# A nanobody loop against a bacterial nitroreductase

Our target was a nitroreductase from Propionibacteriaceae, possibly a single domain of the enzyme. Its site brought together an arginine-rich face, a ridge bearing histidine and tryptophan, and a short, nonpolar strand.

Target sequence: MITMELIDVLRRRRMVRDFAELPLGDDQLAALADAGVRAPSAGYAQGVSLLTLTGGRVSRFWAATAGDHASVWLTGMRRAPALIMVWTSEDSYRRRYAEPDKGRDPGADWPVPWWWVDAGAVIENILLRAVDLGLGAGLFGLPAGAEQAVRAEFGVPADQQAVAAIAIGHRAAGERPRGSATRRDRRPDAVHVDRW

Starting nanobody: QVQLVESGGGSVQAGGSLRLSCAASGSLSDFAMLAWFRQAPGKGREGVAVINGGIHYADAVKGRFTISQDNAKNTLYLQMNSLKPEDTAMYYCAATLFLPIDDIGLDPDFYGYWGQGTQVTVSS

Structure prediction before any mutation:
């Protein structure tokens, strides 16, 4: 067993696009979900929710979302034994900030839409925890026309907005790093010290 | 079943222009990414231009080609200016339902819907 330092997890994190047919343990999926919900949130609104799918529920997800789409990417992603869907709620934040300790007008303008920002933190925690557990993960967005069908299939309330889904499993033999990170250099000017 | 049909290819002298069209049988707004690919004889398909919320071009065509879409007509376009002989290829329109977060969409492996292609030939 390899004990992994945080910096090594950060360096190893990448999107995985093909998975072995090995199932996940229930404790592994629970650990990923727990890591996600430990992310901070504005006002501690906790407006991001996770829907974890295994077994036949994964097949139902693809039936609801993929139509007759048959790409190489989809073939690899369908092999993942588990999915974590990430949902957020703008209404949760407006309700939280209307509570007495915050006192904000429920109709007030939100220059920064923290319900999306917080979802990003949740997602990144899950991706990092997957690396830490020796698993692969691939993040993807739902088709625009599929959100309603997914809500109906899994009983998701109308006030929830789909952020993304994460395919999770053991990486397939021969699966290789691909995507923009293998073709673009990290930007050298993203960090500004003391002044822009 | 989504169908994509390209048109507007043809022969042109170097330095010339062509405009490709891709008519879709369904709404373009249903797709996460829309793209043009090309394939020269004896080579693999290569990404040319992508719309995925933003617009991205292969280095070889930046400044010369423009991708655009008209959702009312369900049509994707590629305006090709300052054409070179190395632009000679079969050009394909492509679309996908899913947004793979880790790529801007120039990898053909992401696309599940493809047109039949339209030939562009650029003479010296």
């Amino acid at each position: 067993m390899i004990t992994m330092e945080l910096i090594d997890v950060l360096r190893r994190r990448r999107m995985v696009r093909d998975f072995a047919e090995l199932p996940l343990g229930d404790d592994q999926l629970a650990a990923l979900a727990d890591a996600g919900v430990r992310a901070p949130s504005a006002g501690y609104a906790q407006g991001v929710s996770l829907l974890t799918l295994t077994g036949g529920r994964v097949s139902r997800f693809w039936a609801a979302t993929a139509g007759d789409h048959a790409s190489v990417w989809l073939t690899g992603m369908r092999r993942a034994p588990a999915l974590i869907m990430v949902w957020t709620s703008e209404d949760s934040y407006r309700r939280r900030y209307a509570e007495p300790d915050k006192g904000r007008d429920p109709g007030a303008d939100w220059p920064v839409p923290w319900w999306w920002v917080d979802a990003g933190a949740v997602i990144e925690n899950i991706l990092l925890r997957a690396v830490d557990l020796g698993l692969g993960a691939g993040l993807f967005g739902l088709p625009a026309g599929a959100e309603q069908a997914v809500r109906a299939e899994f009983g998701v309330p109308a006030d929830q907005q789909a952020v993304a889904a994460i395919a999770i499993g053991h990486r397939a033999a021969g699966e290789r790093p691909r995507g923009s990170a293998t073709r673009r250099d990290r930007r050298p000017d993203a960090v500004h010290v003391d002044r822009w | 079943q989504v169908q994509l049909v390209e048109s507007g290819g043809g022969s042109v002298q170097a330095g010339g222009s062509l405009r490709l069209s891709c008519a879709a049988s369904g709404s373009l707004s249903d797709f996460a990414m829309l793209a043009w690919f090309r394939q020269a004889p004896g080579k693999g398909r290569e990404g040319v231009a992508v719309i995925n919320g933003g617009i991205h071009y292969a280095d070889a065509v930046k400044g010369r080609f423009t991708i655009s879409q008209d959702n009312a007509k369900n049509t994707l376009y590629l305006q090709m200016n300052s054409l070179k002989p190395e632009d000679t290829a079969m050009y394909y329109c492509a679309a996908t339902l899913f947004l793979p977060i880790d790529d801007i969409g120039l990898d053909p492996d992401f696309y599940g819907y493809w047109g039949q292609g339209t030939q562009v030939t650029v003479s010296s």

All the structures and outcomes you will meet were computed, with predicted complexes judged at their interface, and none was measured. Numbering runs sequentially along each chain, without an antibody scheme. Substitutions were always in the nanobody, and each design was built on and compared with the reference, our best design up to that point.

## The CDR3 loop, from His69 to the strand

We began with Thr96→Asp, at a threonine that hydrogen-bonded to the target's His69. Predicted affinity rose, and this became the reference. Aspartate kept the bond and settled against the histidine, plausibly because a carboxylate is a good partner for an imidazole. Farther along, the binder's Asp102 traded target Arg17 for Arg13, so the effect may have spread through the loop.

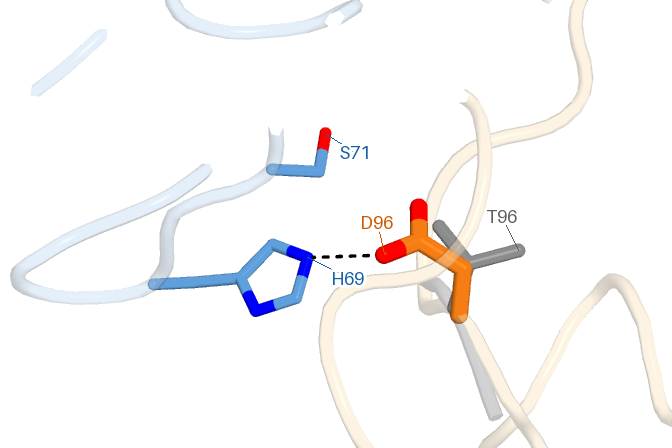
Thr96→Asp beside target His69 and Ser71, with the old side chain gray, the new one orange and target residues blue. Throughout, dashed lines are the polar contacts of just the one model drawn; a bond that most other predictions lack is treated as absent in the text.

Next came Asp96→Lys/Ile101→Thr/Ile104→Thr/Asp107→Tyr. On the target, Asp96 had bonded to His69, Ile101 had lain along Leu139 and Phe140, Ile104 had met Ser180, and Asp107 had paired with Arg17 and Arg178. This design scored far below the reference, and the calculation could not place it reliably. Giving up both acidic and nonpolar groups may have been too much, though we could not apportion the blame.

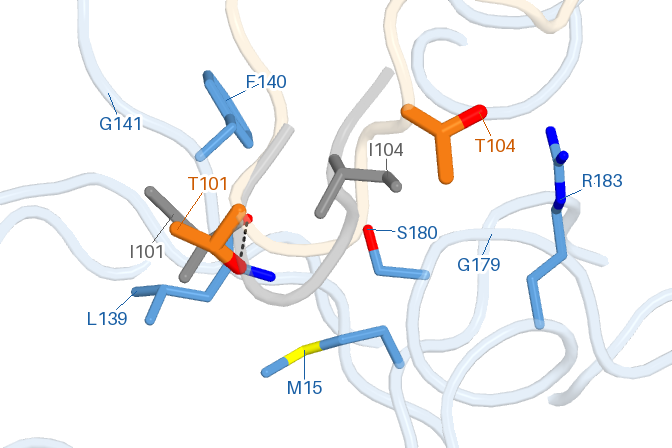
Ile101→Thr and Ile104→Thr, with target Leu139, Phe140, Gly179 and Ser180.

Then we had Leu97→Gly/Pro100→Lys/Ile101→Phe/Asp102→Glu. Leu97 had rested on target His69 and Pro143, Pro100 on Trp73, and Ile101 on the strand, while Asp102 had met Arg13 and Met15. The result was a predicted gain, and we carried the whole set forward. Gly97 largely withdrew and Lys100 stayed on Trp73. Phe101 spanned Met15, Leu139 and Phe140, and Glu102 kept the Arg13 salt bridge while adding hydrogen bonds to Arg17 and Ser180. Longer reach may have helped, but no substitution was tested alone.

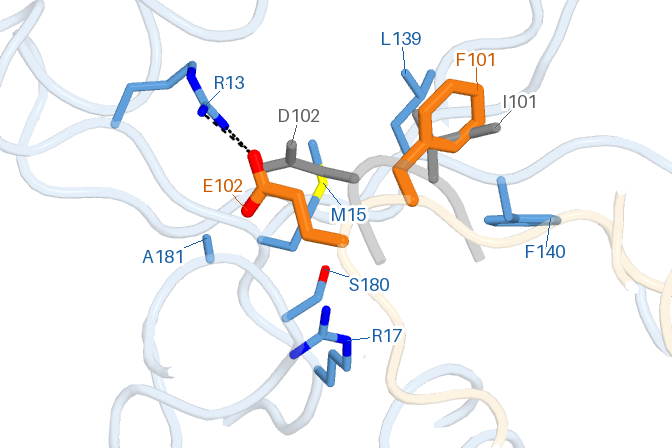
Asp102→Glu and Ile101→Phe among target Arg13, Met15, Arg17, Leu139, Phe140 and Ser180.

Leu99→Phe changed a residue that lay against target Gly141 and bonded to it backbone to backbone. Predicted affinity was essentially unchanged, so the reference stayed. Phenylalanine made the same contacts, as you might expect when the hydrogen bond belongs to the main chain.

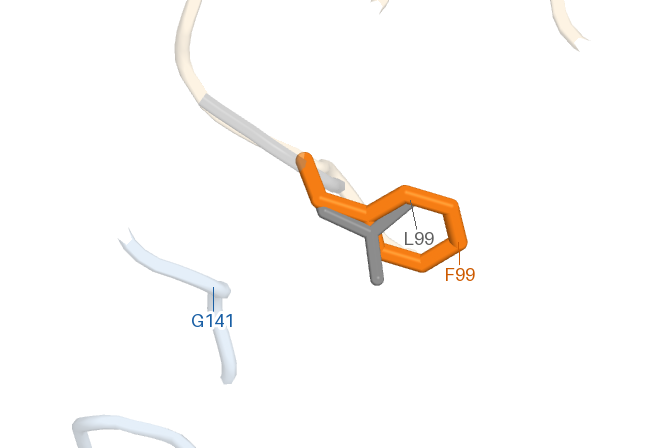
Leu99→Phe next to target Gly141.

## The Trp73 ridge and its surroundings

In Asp30→Trp/Asp109→Thr/Tyr111→Arg/Tyr113→Lys, the changes extended into CDR1, where Asp30 had touched target Ala144. Asp109 had met Val72, Trp73 and Arg178, Tyr111 had skimmed Ala70 and Ser71, and Tyr113 had leaned on His69. The calculation strongly disfavored this design. Trp30 shifted to His69 and Pro143, and Lys113 paired with Asp68, but Thr109 offered Arg178 a hydrogen bond in place of a salt bridge. The Asp96–His69 and Glu102–Arg13 links also vanished, suggesting that the new contacts did not repay the disruption.

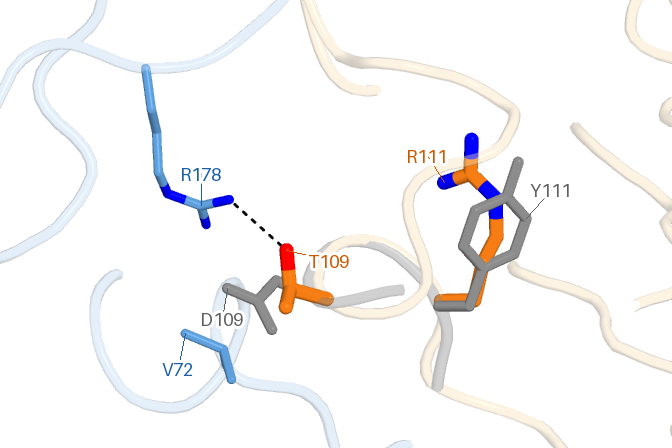
Asp109→Thr and Tyr111→Arg, with target Val72 and Arg178.

Now consider Asp30→Glu/Phe98→Ile/Asp107→Phe/Tyr113→Trp. Phe98 had sat in a target pocket formed by Trp62, Thr65, Ala66, His69, Trp73, Phe140 and Pro143. Asp30 had met Ala144, Asp107 had paired with Arg178, and Tyr113 had touched His69. Predicted affinity fell sharply. Glu30 and Trp113 kept their partners, but Ile98 reached only Trp73, Phe140 and Pro143, and Phe107 lay against Arg178 with no charge to offer. An underfilled pocket and a missing salt bridge were both plausible causes.

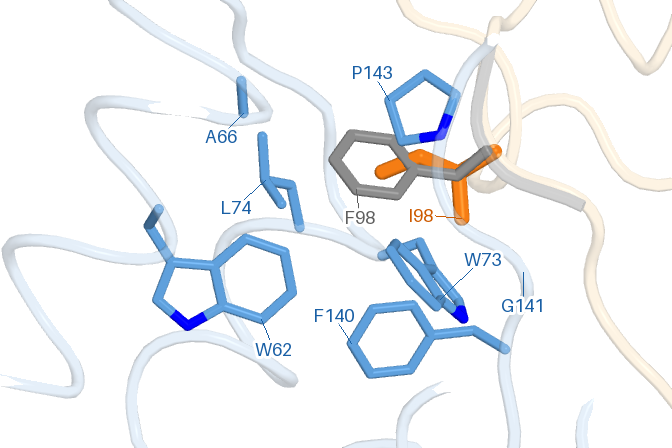
Phe98→Ile among target Trp62, Ala66, Trp73, Phe140 and Pro143.

With Lys100→Ile/Ile104→Glu/Asp109→Met/Tyr111→Gln, we replaced Lys100 on target Trp73, Ile104 by Gly179 and Arg183, Asp109 between the ridge and Arg178, and the peripheral Tyr111. A large predicted loss followed, with no trustworthy binding arrangement. Removing the acid at 109 may have contributed, but we had no contacts to check.

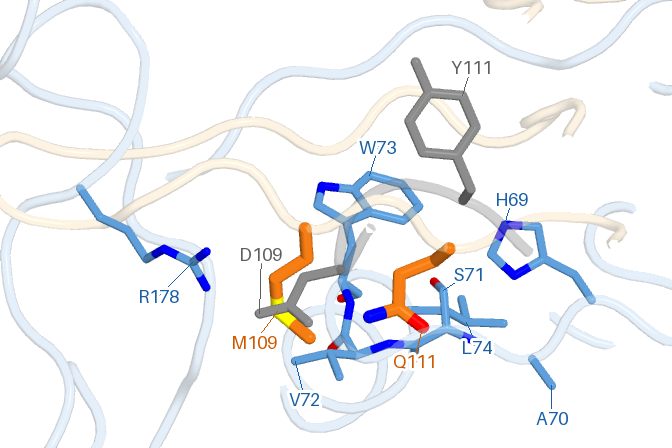
Asp109→Met and Tyr111→Gln laid onto the earlier design's pose, near target Val72, Trp73 and Arg178.

The next design was Leu99→Phe/Ile104→Pro/Phe110→Asp/Gly112→Ala. Leu99 had met target Gly141, Ile104 had touched Gly179 and Arg183, Phe110 had rested on Arg17 and Trp73, and Gly112 had only grazed the ridge. It outperformed the reference in silico and took its place. Asp110 formed a salt bridge with Arg178, which Asp109 released, and Asp103 paired with Arg17 and Arg178. Pro104 lay on Gly179 and Ser180, Ala112 met His69 and Ala70, and Gly97's backbone took over from Asp96 in bonding to His69. Phe99 kept leucine's contacts and had been neutral alone, so the benefit probably came from the others, perhaps through better charge matching and a stiffer loop.

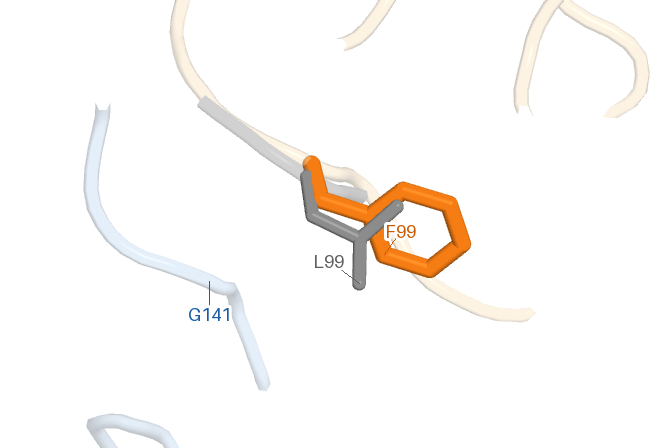
Leu99→Phe against target Gly141.

## The base of CDR3

Asp96→Asn removed the charge from a residue that by now only brushed target His69 and Ser71. It scored below the reference. Asparagine stayed marginal, while binder Asp103 lost its bridge to Arg178 and binder Gln1 left Asp68. Since aspartate had also beaten threonine, its charge may have helped indirectly, although the local contacts could not show how.

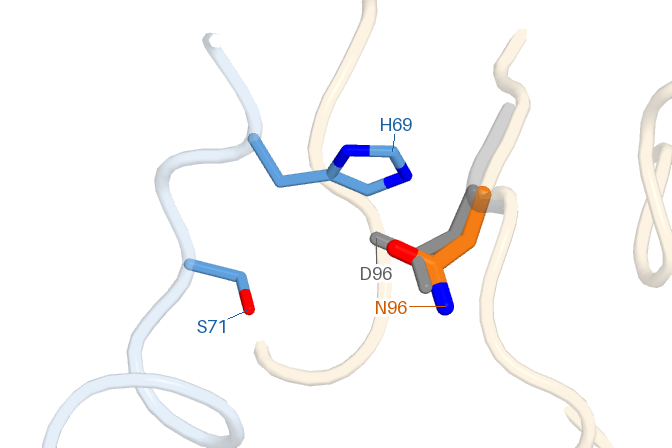
Asp96→Asn near target His69 and Ser71.

Tyr111→Leu altered another residue at the fringe, in faint contact with target Ala70 and Ser71. Here predicted affinity fell. Leucine was equally remote, and only the contact between binder Gln1 and target Asp68 disappeared. The interface offered little explanation; perhaps tyrosine supported the loop itself.

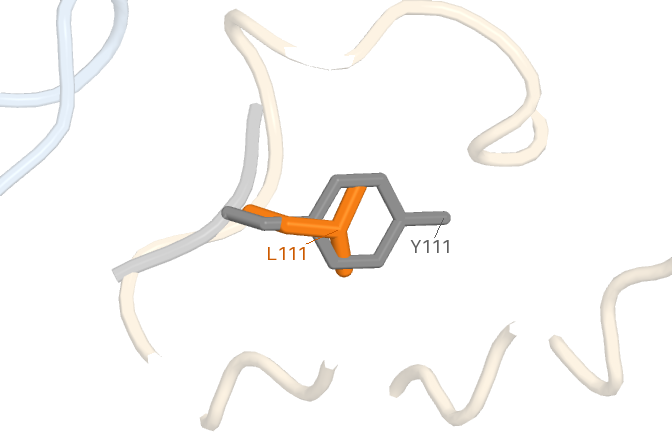
Tyr111→Leu, with no target residue close enough to be drawn.

## The strand and the arginine face

We moved to Lys100→Pro/Phe101→Tyr/Asp107→Tyr/Asp109→Thr. Lys100 had touched target Trp73, Phe101 had covered Met15, Leu139 and Phe140, Asp107 had paired with Arg178, and Asp109 had bonded to the backbone of Val72 and Trp73. This design underperformed badly in silico. Pro100 and Thr109 preserved their contacts, but Tyr101 lost Phe140 despite gaining backbone bonds, and Tyr107 hardly reached the target. Asp103 also released Arg17, so weaker charge pairing was a likely contributor.

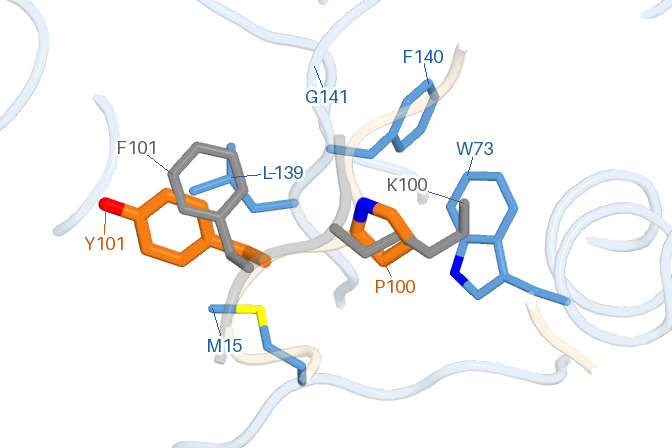
Phe101→Tyr and Lys100→Pro, with target Met15, Trp73, Leu139 and Phe140.

Phe101→Arg/Glu102→Val/Asp109→Arg/Tyr113→Asn came next. Phe101 had covered the nonpolar patch, Glu102 had linked target Arg13, Arg17 and Ser180, Asp109 had followed the ridge, and Tyr113 had bonded to Asp68 and His69. Predicted affinity dropped steeply, and the model found no dependable placement. Exchanging acids for arginine and valine, and adding another arginine, may have made the loop too positive for this face.

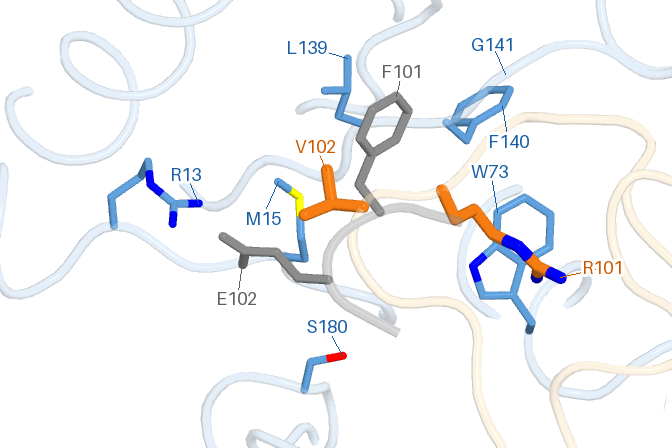
Glu102→Val and Phe101→Arg laid onto the earlier design's pose, near target Arg13, Met15, Leu139, Phe140 and Ser180.

## Between His69 and Arg178

In Asp30→Asn/Gly97→Leu/Lys100→Ile/Asp110→Asn, the outgoing residues had contacted target Ala144, His69, Trp73 and Arg178, respectively. The predicted loss was large. Asn30 drifted from Ala144, Leu97 met Pro143 but lacked glycine's backbone bond to His69, and Ile100 remained on Trp73. Asn110 made only a hydrogen bond to Arg178, and Asp103 lost its bridge there too. Again, lost charge pairing may have mattered.

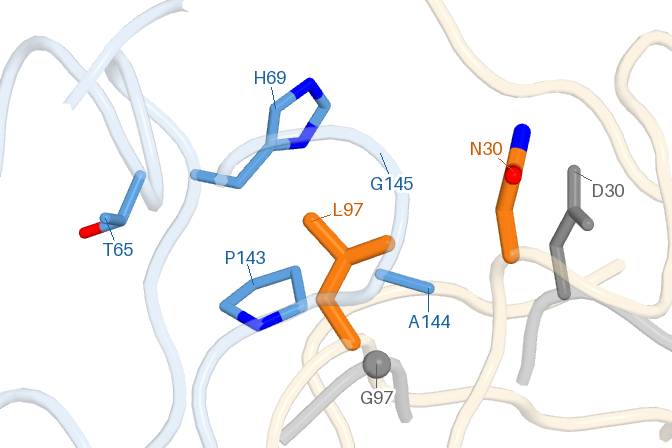
Gly97→Leu and Asp30→Asn, with target His69, Pro143 and Ala144.

Then came Phe98→Tyr/Asp103→Glu/Pro104→Arg/Tyr113→Leu. Phe98 had filled the pocket, Asp103 had bridged target Arg17 and Arg178, Pro104 had rested on Gly179 and Ser180, and Tyr113 had held Asp68 and His69. The calculation disfavored the combination. Tyr98 added hydrogen bonds to Thr65 and Ala66 but left His69, Glu103 kept the bridges, and Arg104 bonded to Ser180 through its backbone. Leu113 touched His69 without any hydrogen bond, and Gly97's bond went too. A looser hold on His69, or positive charge near the arginines, could have explained the result.

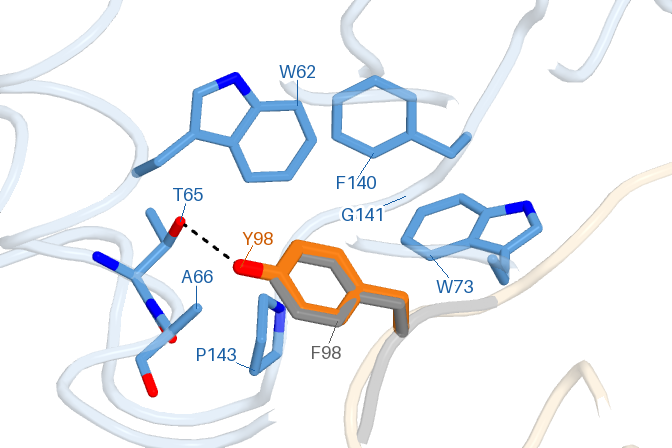
Phe98→Tyr among target Trp62, Thr65, Ala66, Trp73 and Phe140.

For Gly97→Pro/Asp109→Ser/Asp110→Glu/Tyr113→Lys, recall that Gly97 and Tyr113 had bonded to target His69, Asp109 to Val72 and Trp73, and Asp110 had paired with Arg178. This design scored below the reference. Glu110 preserved the salt bridge, but Ser109 lost the bond to Val72. Pro97 and Lys113 touched His69 without bonding to it, and proline has no backbone NH to donate. The thinner hydrogen-bond network was a reasonable suspect.

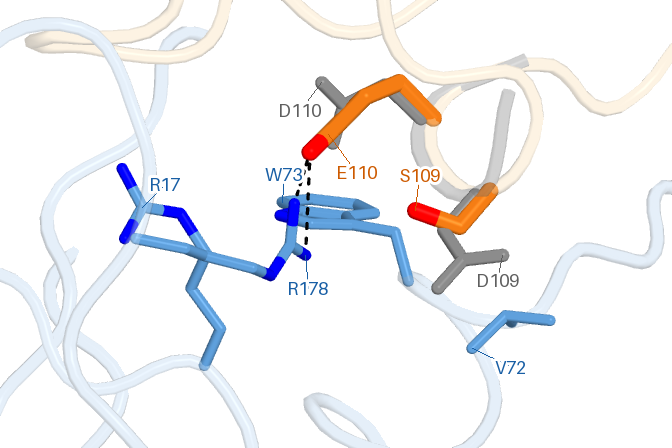
Asp109→Ser and Asp110→Glu, with target Arg17, Val72, Trp73 and Arg178.

## The whole interface

The best design was therefore the one that added Leu99→Phe/Ile104→Pro/Phe110→Asp/Gly112→Ala to the earlier Thr96→Asp and Leu97→Gly/Pro100→Lys/Ile101→Phe/Asp102→Glu. Its predicted affinity was far above the starting nanobody's, and its interface was modelled with confidence.

Final nanobody: QVQLVESGGGSVQAGGSLRLSCAASGSLSDFAMLAWFRQAPGKGREGVAVINGGIHYADAVKGRFTISQDNAKNTLYLQMNSLKPEDTAMYYCAADGFFKFEDPGLDPDDYAYWGQGTQVTVSS

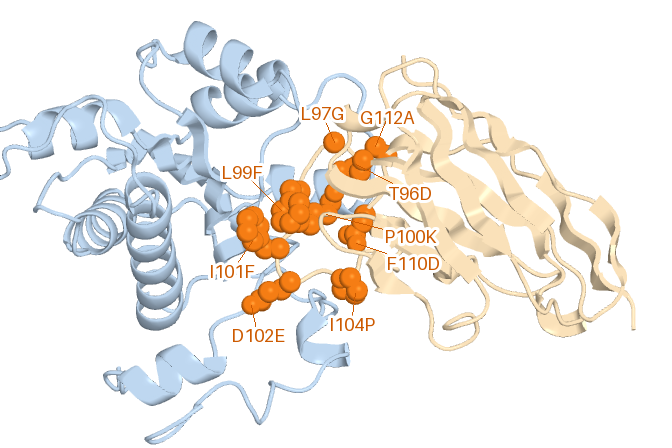
The whole final complex, with the target pale blue, the binder pale orange and side chains that differ from the start as orange spheres.

So what did this target want? The predictions favored an acidic CDR3 with aromatic anchors. Binder Phe98 filled the pocket between target Trp62, Trp73 and Phe140, and Phe101 covered Met15 and the strand. Glu102 answered Arg13, while Asp103, Asp107 and Asp110 gathered around Arg178, with Asp103 also reaching Arg17. Gly97 and Tyr113 supplied hydrogen bonds at His69, and compact Pro104 and Ala112 fitted alongside. Positions 99 and 109 made backbone bonds; leucine and phenylalanine served equally at 99, whereas every design that replaced Asp109 was disfavored.

The predictions argued against stripping acids from the loop, adding positive charge near the arginines, shrinking the aromatic anchors or giving up the bonds to His69. Most of that evidence came from combined substitutions, so treat it as a pattern. Single substitutions did support keeping Asp96 and Tyr111, even though both ended up at the very edge of the interface.